The target is the phosphotransferase system IIA component from Vibrio.

Target sequence: MVIQFKSGKIILTPHEVVVRLGDTNFATLQADADMITLMTNGANIMIANGSGSKWSIKLDDETQLQTIAQTLGCDVL

Starting antibody Fv, numbered sequentially along each chain: VH: QVQLVQSGAEVKKPGASVKVSCKASGYNFANSNLHWVRQAPGQGLEWMGYIFPSLANTKYNEKFRGKATMTSDTSASTAYMELSSLRSDDTAVYYCARGYHGKRSFAYWGQGTTVTVSS VL: DIVMTQSPSTLSASVGDRVTITCKASQDIYKYLAWYQQKPGKAPKLLISDATSLESGVPSRFSGSGSGTEFTLTISSLQPDDFATYFCQQYYDFPSTFGQGTKLEIK

The two are predicted to dock like this:
Amino acid sequence: MVIQFKSGKIILTPHEVVVRLGDTNFATLQADADMITLMTNGANIMIANGSGSKWSIKLDDETQLQTIAQTLGCDVL
Amino acid sequence: QVQLVQSGAEVKKPGASVKVSCKASGYNFANSNLHWVRQAPGQGLEWMGYIFPSLANTKYNEKFRGKATMTSDTSASTAYMELSSLRSDDTAVYYCARGYHGKRSFAYWGQGTTVTVSS
Amino acid sequence: DIVMTQSPSTLSASVGDRVTITCKASQDIYKYLAWYQQKPGKAPKLLISDATSLESGVPSRFSGSGSGTEFTLTISSLQPDDFATYFCQQYYDFPSTFGQGTKLEIK
């Protein structure tokens, strides 16, 4: 599944997420589904907290957040 | 503190329908997949599908497409599964279940609803 | 669909025994395997996820091993509470599928 958002693309499988930043894919972020937590209540943030890397990105809206939650089955705070 | 509480046992005749409920508490019901699993007598467990309540999105095991209809009421934190055109081989225990932290292994299960279809 | 095959179908053992149950997948499922315990009239209870990760509150005598296509549940010293039916589940791909079960009986 691919989510288009203001900062680039989010590529989802049931087991991982890949974020490609910008129109030219100038950066790529990756995390396994069990490393992802989503923050709602106006924040709309996806947090990846793995053993070797830690990153977060802001999503455009809550619908994108809900789509990620459905696909990965990750926690929403 | 996560709980899934299901509706009571049902006895139905062939051709009827049944709607099983699963009331959830202790987690973000609207934004979590809720799964249905069946266990027929003498058979193993079968995954039937899931619903994602806030988007009303469903995924069905192809075996149960057209047999099962999954819905939810987010304001009541309750998921439903309707089985149509019941046959004797629909006799089973039906469970709702919840995945765990980005996994589709089921850490939380309802107590089960026995549906018996007999003539 | 990914077929999960458990062995043995029935296992007789005594309290204190070390027992193993094997689950084989029809294709590579990597680590995406869970083990469940089920007693008559009760819902399954999750014991192990991701092939080896013990769930909170599950006794340390339970352990899981394997990856890919072959997986093992081990009970190091059988207790009276452990007599039950055990299932494996793959959640690598949809539809998720379960093994047929292994009934662990008292000898």
């Amino acid at each position: 599944m691919v989510i288009q958002f203001k900062s680039g693309k989010i590529i989802l499988t049931p087991h991982e997420v890949v974020v490609r930043l910008g129109d030219t894919n100038f950066a790529t972020l990756q995390a396994d589904a069990d490393m992802i937590t989503l923050m709602t209540n106006g924040a709309n943030i996806m947090i990846a907290n793995g053993s070797g890397s830690k990153w977060s990105i802001k999503l455009d809206d809550e619908t994108q957040l809900q789509t990620i939650a459905q696909t990965l089955g990750c926690d929403v705070l | 503190q996560v709980q899934l509480v299901q509706s009571g046992a049902e006895v139905k005749k062939p051709g009827a329908s049944v709607k099983v409920s699963c009331k959830a508490s202790g987690y973000n019901f609207a934004n979590s997949n809720l799964h249905w699993v069946r266990q027929a007598p003498g058979q193993g467990l079968e995954w039937m599908g899931y619903i994602f309540p806030s988007l009303a999105n469903t995924k069905y095991n192809e075996k149960f497409r057209g047999k099962a209809t999954m819905t939810s009421d987010t304001s009541a934190s309750t998921a439903y599964m309707e089985l149509s055109s019941l046959r004797s081989d629909d006799t089973a225990v039906y469970y709702c279940a919840r995945g765990y932290h980005g996994k589709r292994s089921f850490a939380y299960w309802g107590q089960g609803t026995t549906v018996t279809v007999s003539s | 669909d990914i077929v999960m095959t458990q062995s043995p179908s029935t296992l007789s053992a005594s309290v204190g025994d070390r027992v193993t149950i094997t689950c084989k997948a029809s294709q590579d499922i990597y680590k995406y395997l869970a083990w469940y315990q089920q007693k008559p009239g009760k819902a399954p209870k999750l014991l192990i996820s991701d092939a080896t990760s013990l769930e909170s509150g599950v006794p340390s005598r339970f352990s899981g091993s394997g990856s890919g296509t072959e997986f093992t549940l081990t009970i190091s010293s059988l207790q009276p509470d452990d007599f039950a039916t055990y299932f494996c589940q793959q959640y690598y791909d949809f539809p998720s599928t379960f093994g047929q079960g292994t009934k662990l009986e008292i000898k």

All structures and binding effects here are computed, not measured.

The first variant carries heavy-chain L34V, in CDR-H1, where Leu34 makes no steady contact with the target. Predicted binding improves, and this becomes the parent sequence. Val34 makes no steady contact either, and heavy-chain Asn31 loses a hydrogen bond to target Gln66, so the contacts do not explain the gain.

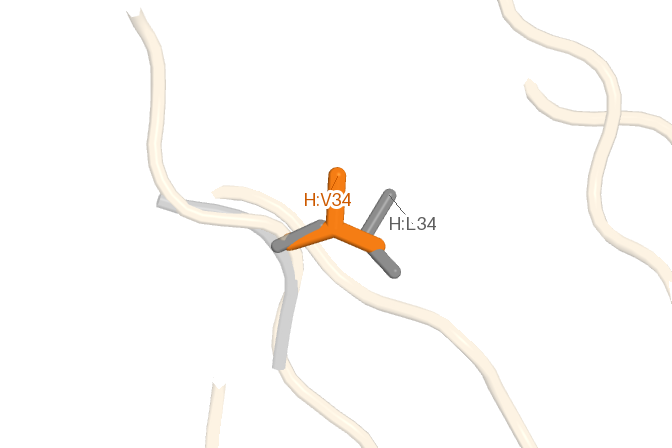
Heavy-chain L34V, with the old side chain gray and the new one orange; target residues, blue in other close-ups, are too distant to draw. Here and below, any dashes link polar atoms that lie close in one sampled model; some don't hold up in repeat predictions, and the text doesn't count them.

Heavy-chain N57D and G102F come together. Asn57 hydrogen-bonds to and rests against target Gln70, while Gly102 pairs backbone to backbone with target Gly73. According to the prediction, this variant binds far worse than the parent sequence. It cannot be placed reliably on the target. Either the new charge or the bulky ring could be responsible.

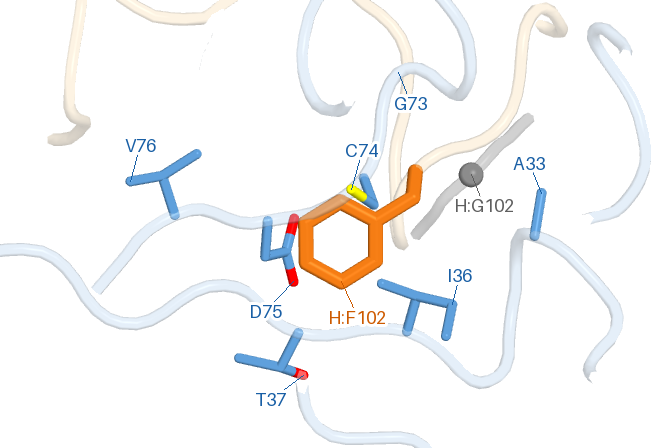
Heavy-chain G102F, overlaid on the earlier pose near target Ala33, Gly73 and Asp75.

Among light-chain Y30N, Y92E and P95V, only Y92E replaces a steady contact: Tyr92 lies against target His15 and forms a backbone hydrogen bond with it. With these mutations, the complex is predicted to form more readily, and all three are kept. Glu92 retains the bond without the packing, while heavy-chain Asn28 reaches target Val76 and light-chain Phe94 meets target Thr71. The interface may have resettled, though no single mutation can take the credit.

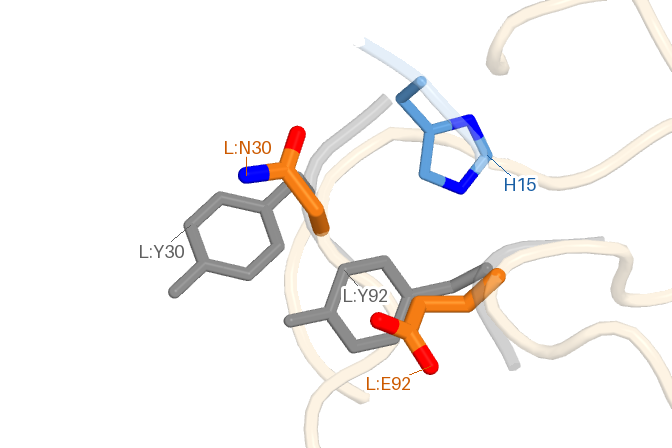
Light-chain Y92E and Y30N, with target His15.

Heavy-chain L55R replaces a CDR-H2 leucine resting on target Gln66. It is expected to make the antibody a far weaker binder, and is dropped. Arg55 still touches that glutamine, but heavy-chain Lys103 loses contact with target Asp34. A compact nonpolar side chain may suit this helix surface better than a long, charged one.

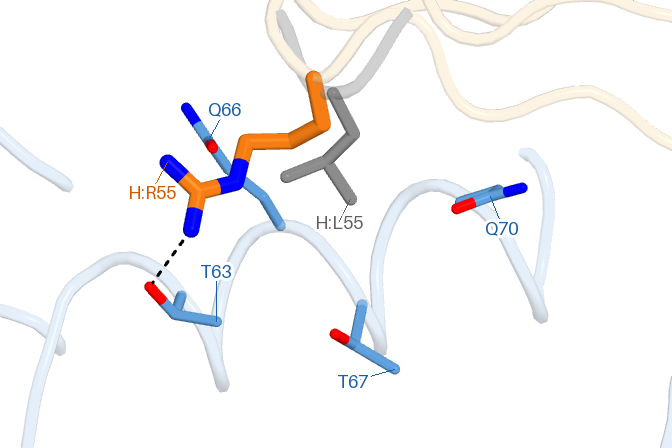
Heavy-chain L55R, with target Thr63, Gln66, Thr67 and Gln70.

The next variant combines heavy-chain N33D and G102R with light-chain Y32H. Asn33 and Gly102 hydrogen-bond to the target backbone at Gln70 and Gly73 respectively, and Tyr32 leans on target His15. Modeling suggests much looser binding than with the parent sequence. No dependable structure emerges, so the damage cannot be traced to any one site.

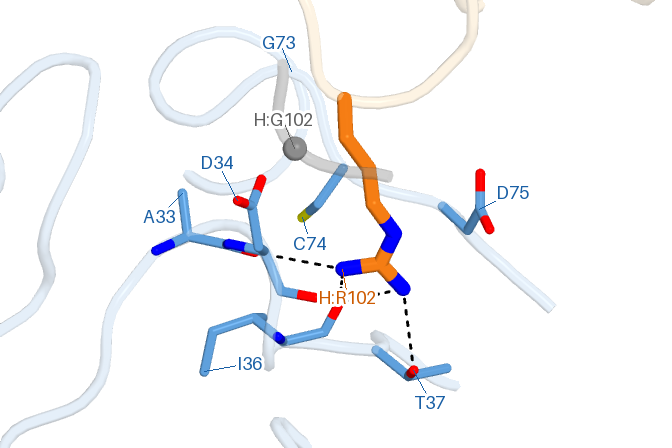
Heavy-chain G102R, with target Ala33, Asp34, Gly73 and Asp75.

Heavy-chain N31L is paired with light-chain E55Q. Asn31 sits against target Val76, whereas Glu55 has no steady contact. Predicted binding moves upward, and both mutations join the parent sequence. Leu31 keeps the valine contact, heavy-chain Arg104 gains a hydrogen bond to target His15, and heavy-chain Ser54 loses one to target Gln66. Leucine is plausibly a better partner for nonpolar valine, although E55Q may also contribute.

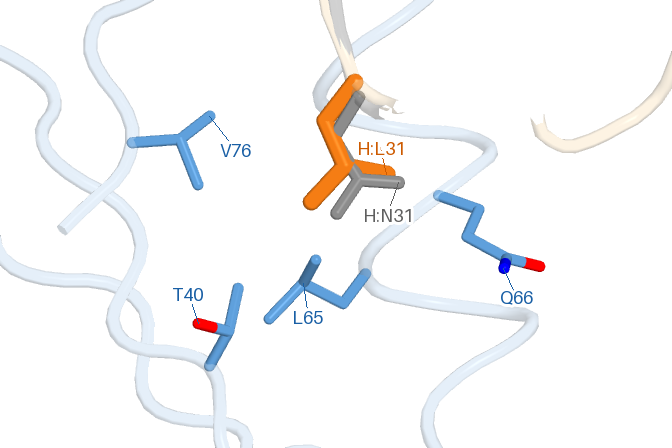
Heavy-chain N31L, with target Thr40, Leu65, Gln66 and Val76.

Heavy-chain H101N and R104F both alter CDR-H3. His101 packs against and hydrogen-bonds to target Asp75; Arg104 lies on target Pro14 and hydrogen-bonds to its backbone and to target His15. The prediction has this variant binding worse than the parent sequence. Asn101 only grazes the target, and Phe104 turns to target Thr71 and Leu72, while light-chain Tyr91 meets target His15. The new packing probably fails to repay the lost hydrogen bonds.

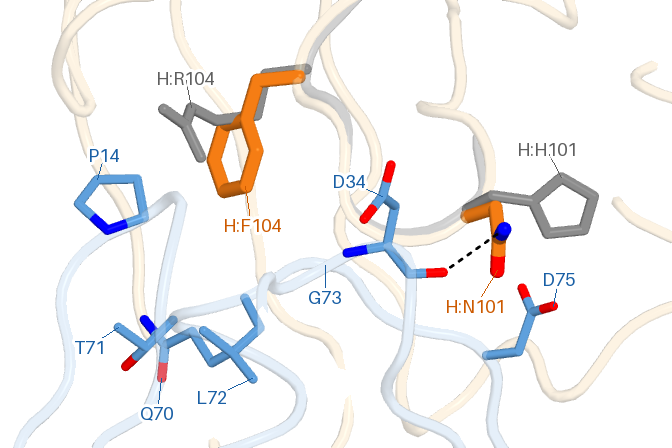
Heavy-chain R104F and H101N, with target Pro14, Thr71, Leu72 and Asp75.

Heavy-chain V34L restores the original leucine at a position without steady contact, while heavy-chain R104F removes the arginine holding target Pro14 and His15. The modeled complex forms less readily, and neither is kept. Phe104 rests on target Leu72, heavy-chain Lys103 leaves target Asp34, and heavy-chain Ser54 regains its bond. Both the missing arginine and the reversal of an earlier gain could matter.

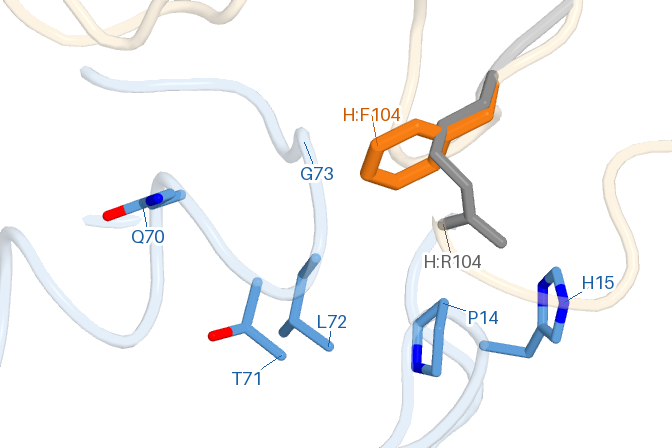
Heavy-chain R104F, with target Pro14, His15 and Leu72.

Heavy-chain L31Q, L55N and H101Y change the partners of target Val76, Gln66 and Asp75, respectively. They are predicted to leave the antibody far less potent at binding than the parent sequence. Gln31 keeps its contact, Asn55 barely reaches the helix, and Tyr101 packs without histidine's hydrogen bond. Heavy-chain Arg104 also releases target Pro14 and His15, so several losses may add up.

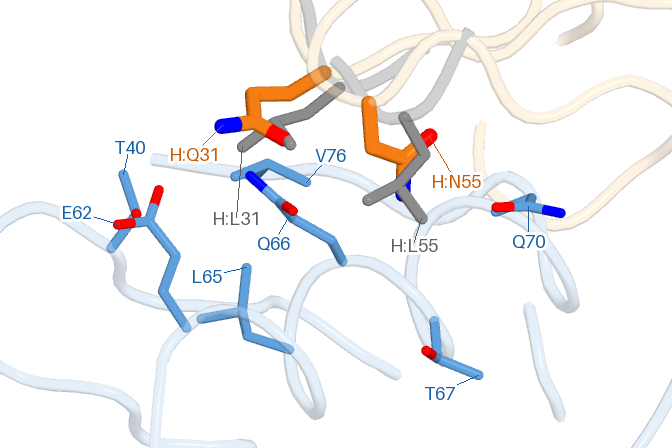
Heavy-chain L31Q and L55N, with target Gln66, Gln70 and Val76.

Heavy-chain G102R and R104Y accompany light-chain Y32W. Gly102 bonds to target Gly73, Arg104 holds target Pro14 and His15, and Tyr32 touches that same histidine. The modeled complex suggests that binding loosens greatly, so the parent sequence stands. Arg102 keeps the backbone bond and adds others to target Ala33 and Asp34. Tyr104 stays on the proline but bonds to the backbone of target Gln70 and Thr71, and Trp32 preserves the histidine contact. These extra bonds may not offset losing those of Arg104, or the packing of heavy-chain His101.

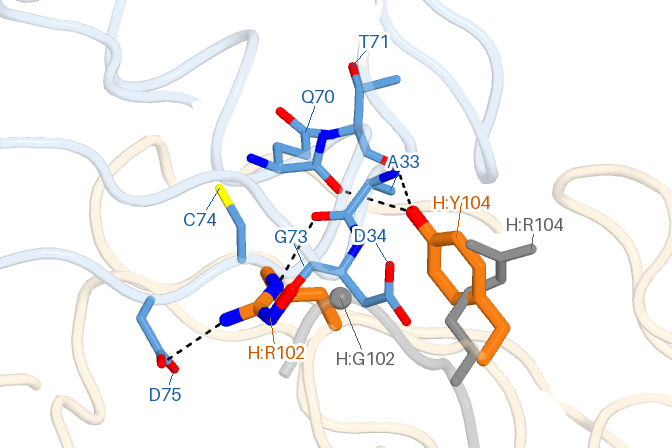
Heavy-chain G102R and R104Y, with target Ala33, Asp34, Gln70 and Thr71.

Heavy-chain F52Y adds a hydroxyl to a ring lying across target Gln66, Ala69 and Gln70. Predicted binding falls sharply, and the mutation is discarded. Tyr52 covers the same residues and heavy-chain Ser54 regains its bond, but heavy-chain Arg104 loses target Pro14. The hydroxyl may be hard to accommodate against the helix, shifting the antibody enough to disturb another loop.

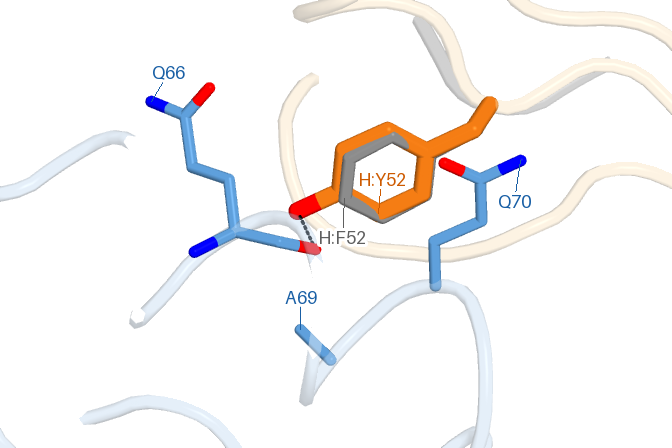
Heavy-chain F52Y, with target Gln66, Ala69 and Gln70.

Heavy-chain K103I comes with light-chain F94H. Lys103 rests against target Asp34, and Phe94 against target Pro14 and Thr71. By the prediction, this variant binds worse than the parent sequence. Ile103 scarcely reaches the aspartate, while His94 retains both partners. Removing a positive charge beside an acid could be the cost, as could making the ring more polar.

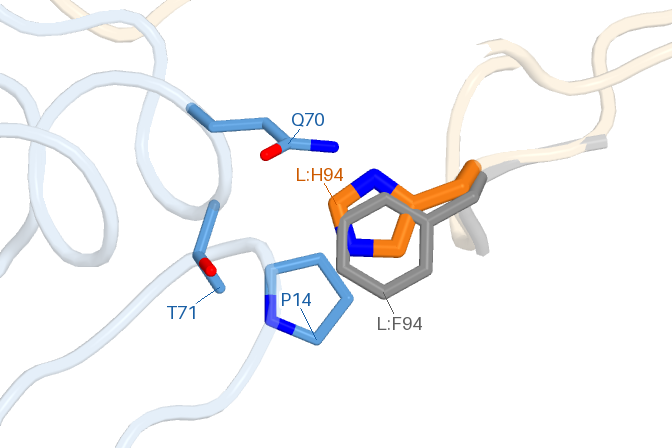
Light-chain F94H, with target Pro14, Gln70 and Thr71.

Heavy-chain H101N and R104F return, now with light-chain F94L. His101 and Arg104 supply hydrogen bonds to target Asp75, Pro14 and His15, and Phe94 spans target Pro14 and Thr71. The complex is expected to form far less readily than with the parent sequence. Asn101 makes only glancing contact, Phe104 lies along target Thr71 to Gly73, and Leu94 touches just the proline. The decline exceeds that of the heavy-chain pair alone, suggesting that the reach of Phe94 matters.

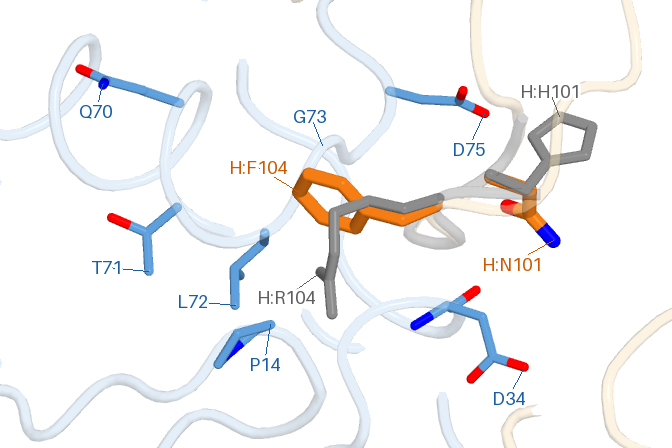
Heavy-chain R104F and H101N, with target Thr71, Leu72, Gly73 and Asp75.

Heavy-chain G102R now appears alone, replacing the glycine whose backbone bonds to target Gly73. It is predicted to render the antibody a much weaker binder than the parent sequence. Arg102 gains a salt bridge to target Asp75 and a hydrogen bond to the backbone of target Asp34. However, the original backbone bond disappears, heavy-chain Lys103 loses its packing, and heavy-chain Arg104 loses its bond to target His15. Glycine probably allows a close approach or loop shape that large side chains disrupt, even when they find partners.

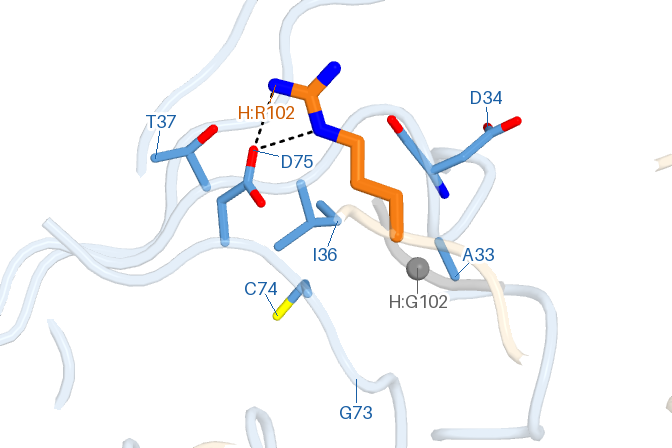
Heavy-chain G102R, with target Asp34, Gly73 and Asp75.

Heavy-chain N28I is combined with light-chain Y32L. Asn28 only brushes target Val76, and Tyr32 lies against target His15. The model points to much looser binding, and neither mutation is retained. Ile28 now packs against the valine and Leu32 still touches the histidine, but that histidine loses hydrogen bonds from heavy-chain Arg104 and light-chain Tyr91. The tyrosine ring at position 32 may help organize this cluster, though its effect is not isolated.

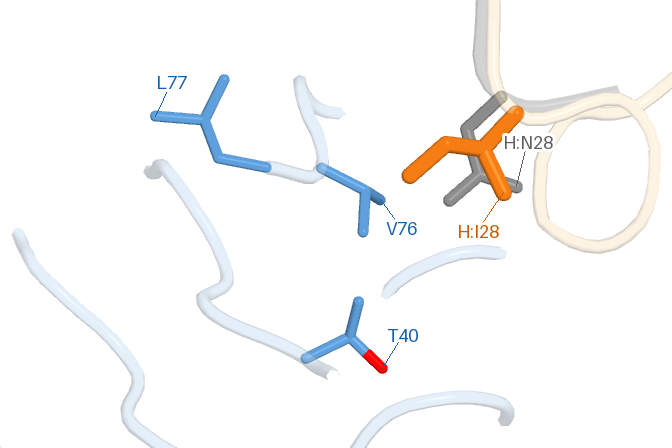
Heavy-chain N28I, with target Thr40, Val76 and Leu77.

Heavy-chain N57R replaces the asparagine that touches and hydrogen-bonds to target Gln70. Predicted binding moves downward from the parent sequence. Arg57 keeps both interactions and adds a bond to target Thr67, and neighboring residues gain contacts too. Yet heavy-chain Arg104 loses its packing on target Pro14 and its bond to target His15, so a local gain may come at a distant cost.

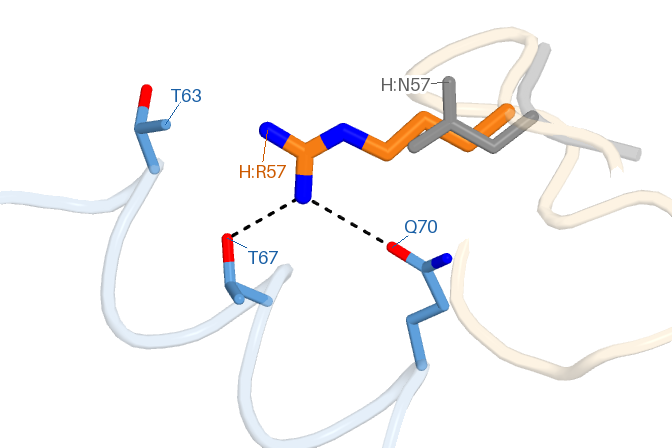
Heavy-chain N57R, with target Thr63, Thr67 and Gln70.

Heavy-chain L31F and F52M are made alongside light-chain Y32L. Leu31 touches target Val76, Phe52 covers the target helix around Ala69, and Tyr32 meets target His15. According to the prediction, this variant binds far worse than the parent sequence. Its placement is too uncertain to interpret, though reshaping three packing sites at once may spoil the fit.

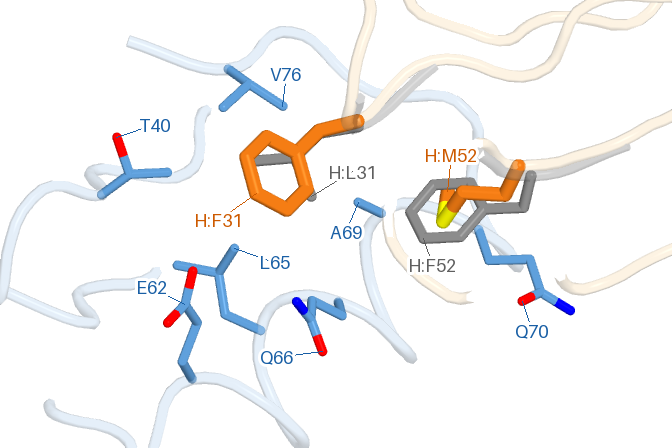
Heavy-chain L31F and F52M, overlaid on the earlier pose near target Gln66, Ala69, Gln70 and Val76.

The best design carries heavy-chain N31L and L34V with light-chain Y30N, E55Q, Y92E and P95V. It is predicted to bind far better than the starting antibody, with a confidently modeled interface.

Final sequence: VH: QVQLVQSGAEVKKPGASVKVSCKASGYNFALSNVHWVRQAPGQGLEWMGYIFPSLANTKYNEKFRGKATMTSDTSASTAYMELSSLRSDDTAVYYCARGYHGKRSFAYWGQGTTVTVSS VL: DIVMTQSPSTLSASVGDRVTITCKASQDINKYLAWYQQKPGKAPKLLISDATSLQSGVPSRFSGSGSGTEFTLTISSLQPDDFATYFCQQYEDFVSTFGQGTKLEIK

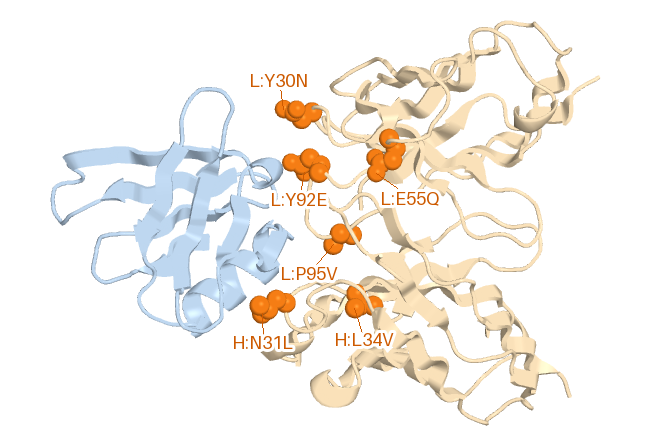
The final complex, with the target pale blue, the antibody pale orange and mutated side chains as orange spheres.

Against this target, the predictions favor nonpolar packing flanked by specific hydrogen bonds. Heavy-chain Leu31 suits target Val76, while heavy-chain Phe52 and Leu55 cover the target helix from Gln66 to Gln70, with small, neutral heavy-chain Asn33 and Asn57 bonding alongside. In the heavy-chain CDR-H3, they favor His101 at target Asp75, tiny Gly102 at target Gly73, positive Lys103 beside target Asp34, and Arg104 bridging target Pro14 and His15. Aromatic light-chain Tyr32 and Phe94, with backbone bonds from light-chain positions 91 and 92, complete that last patch, although several of these preferences rest on combined mutations.

The clearest things to avoid are heavy-chain tyrosine at 52 and arginine at 55, 102 or, less severely, 57. More broadly, the predictions favor preserving the CDR-H3 contacts over adding new ones at their expense.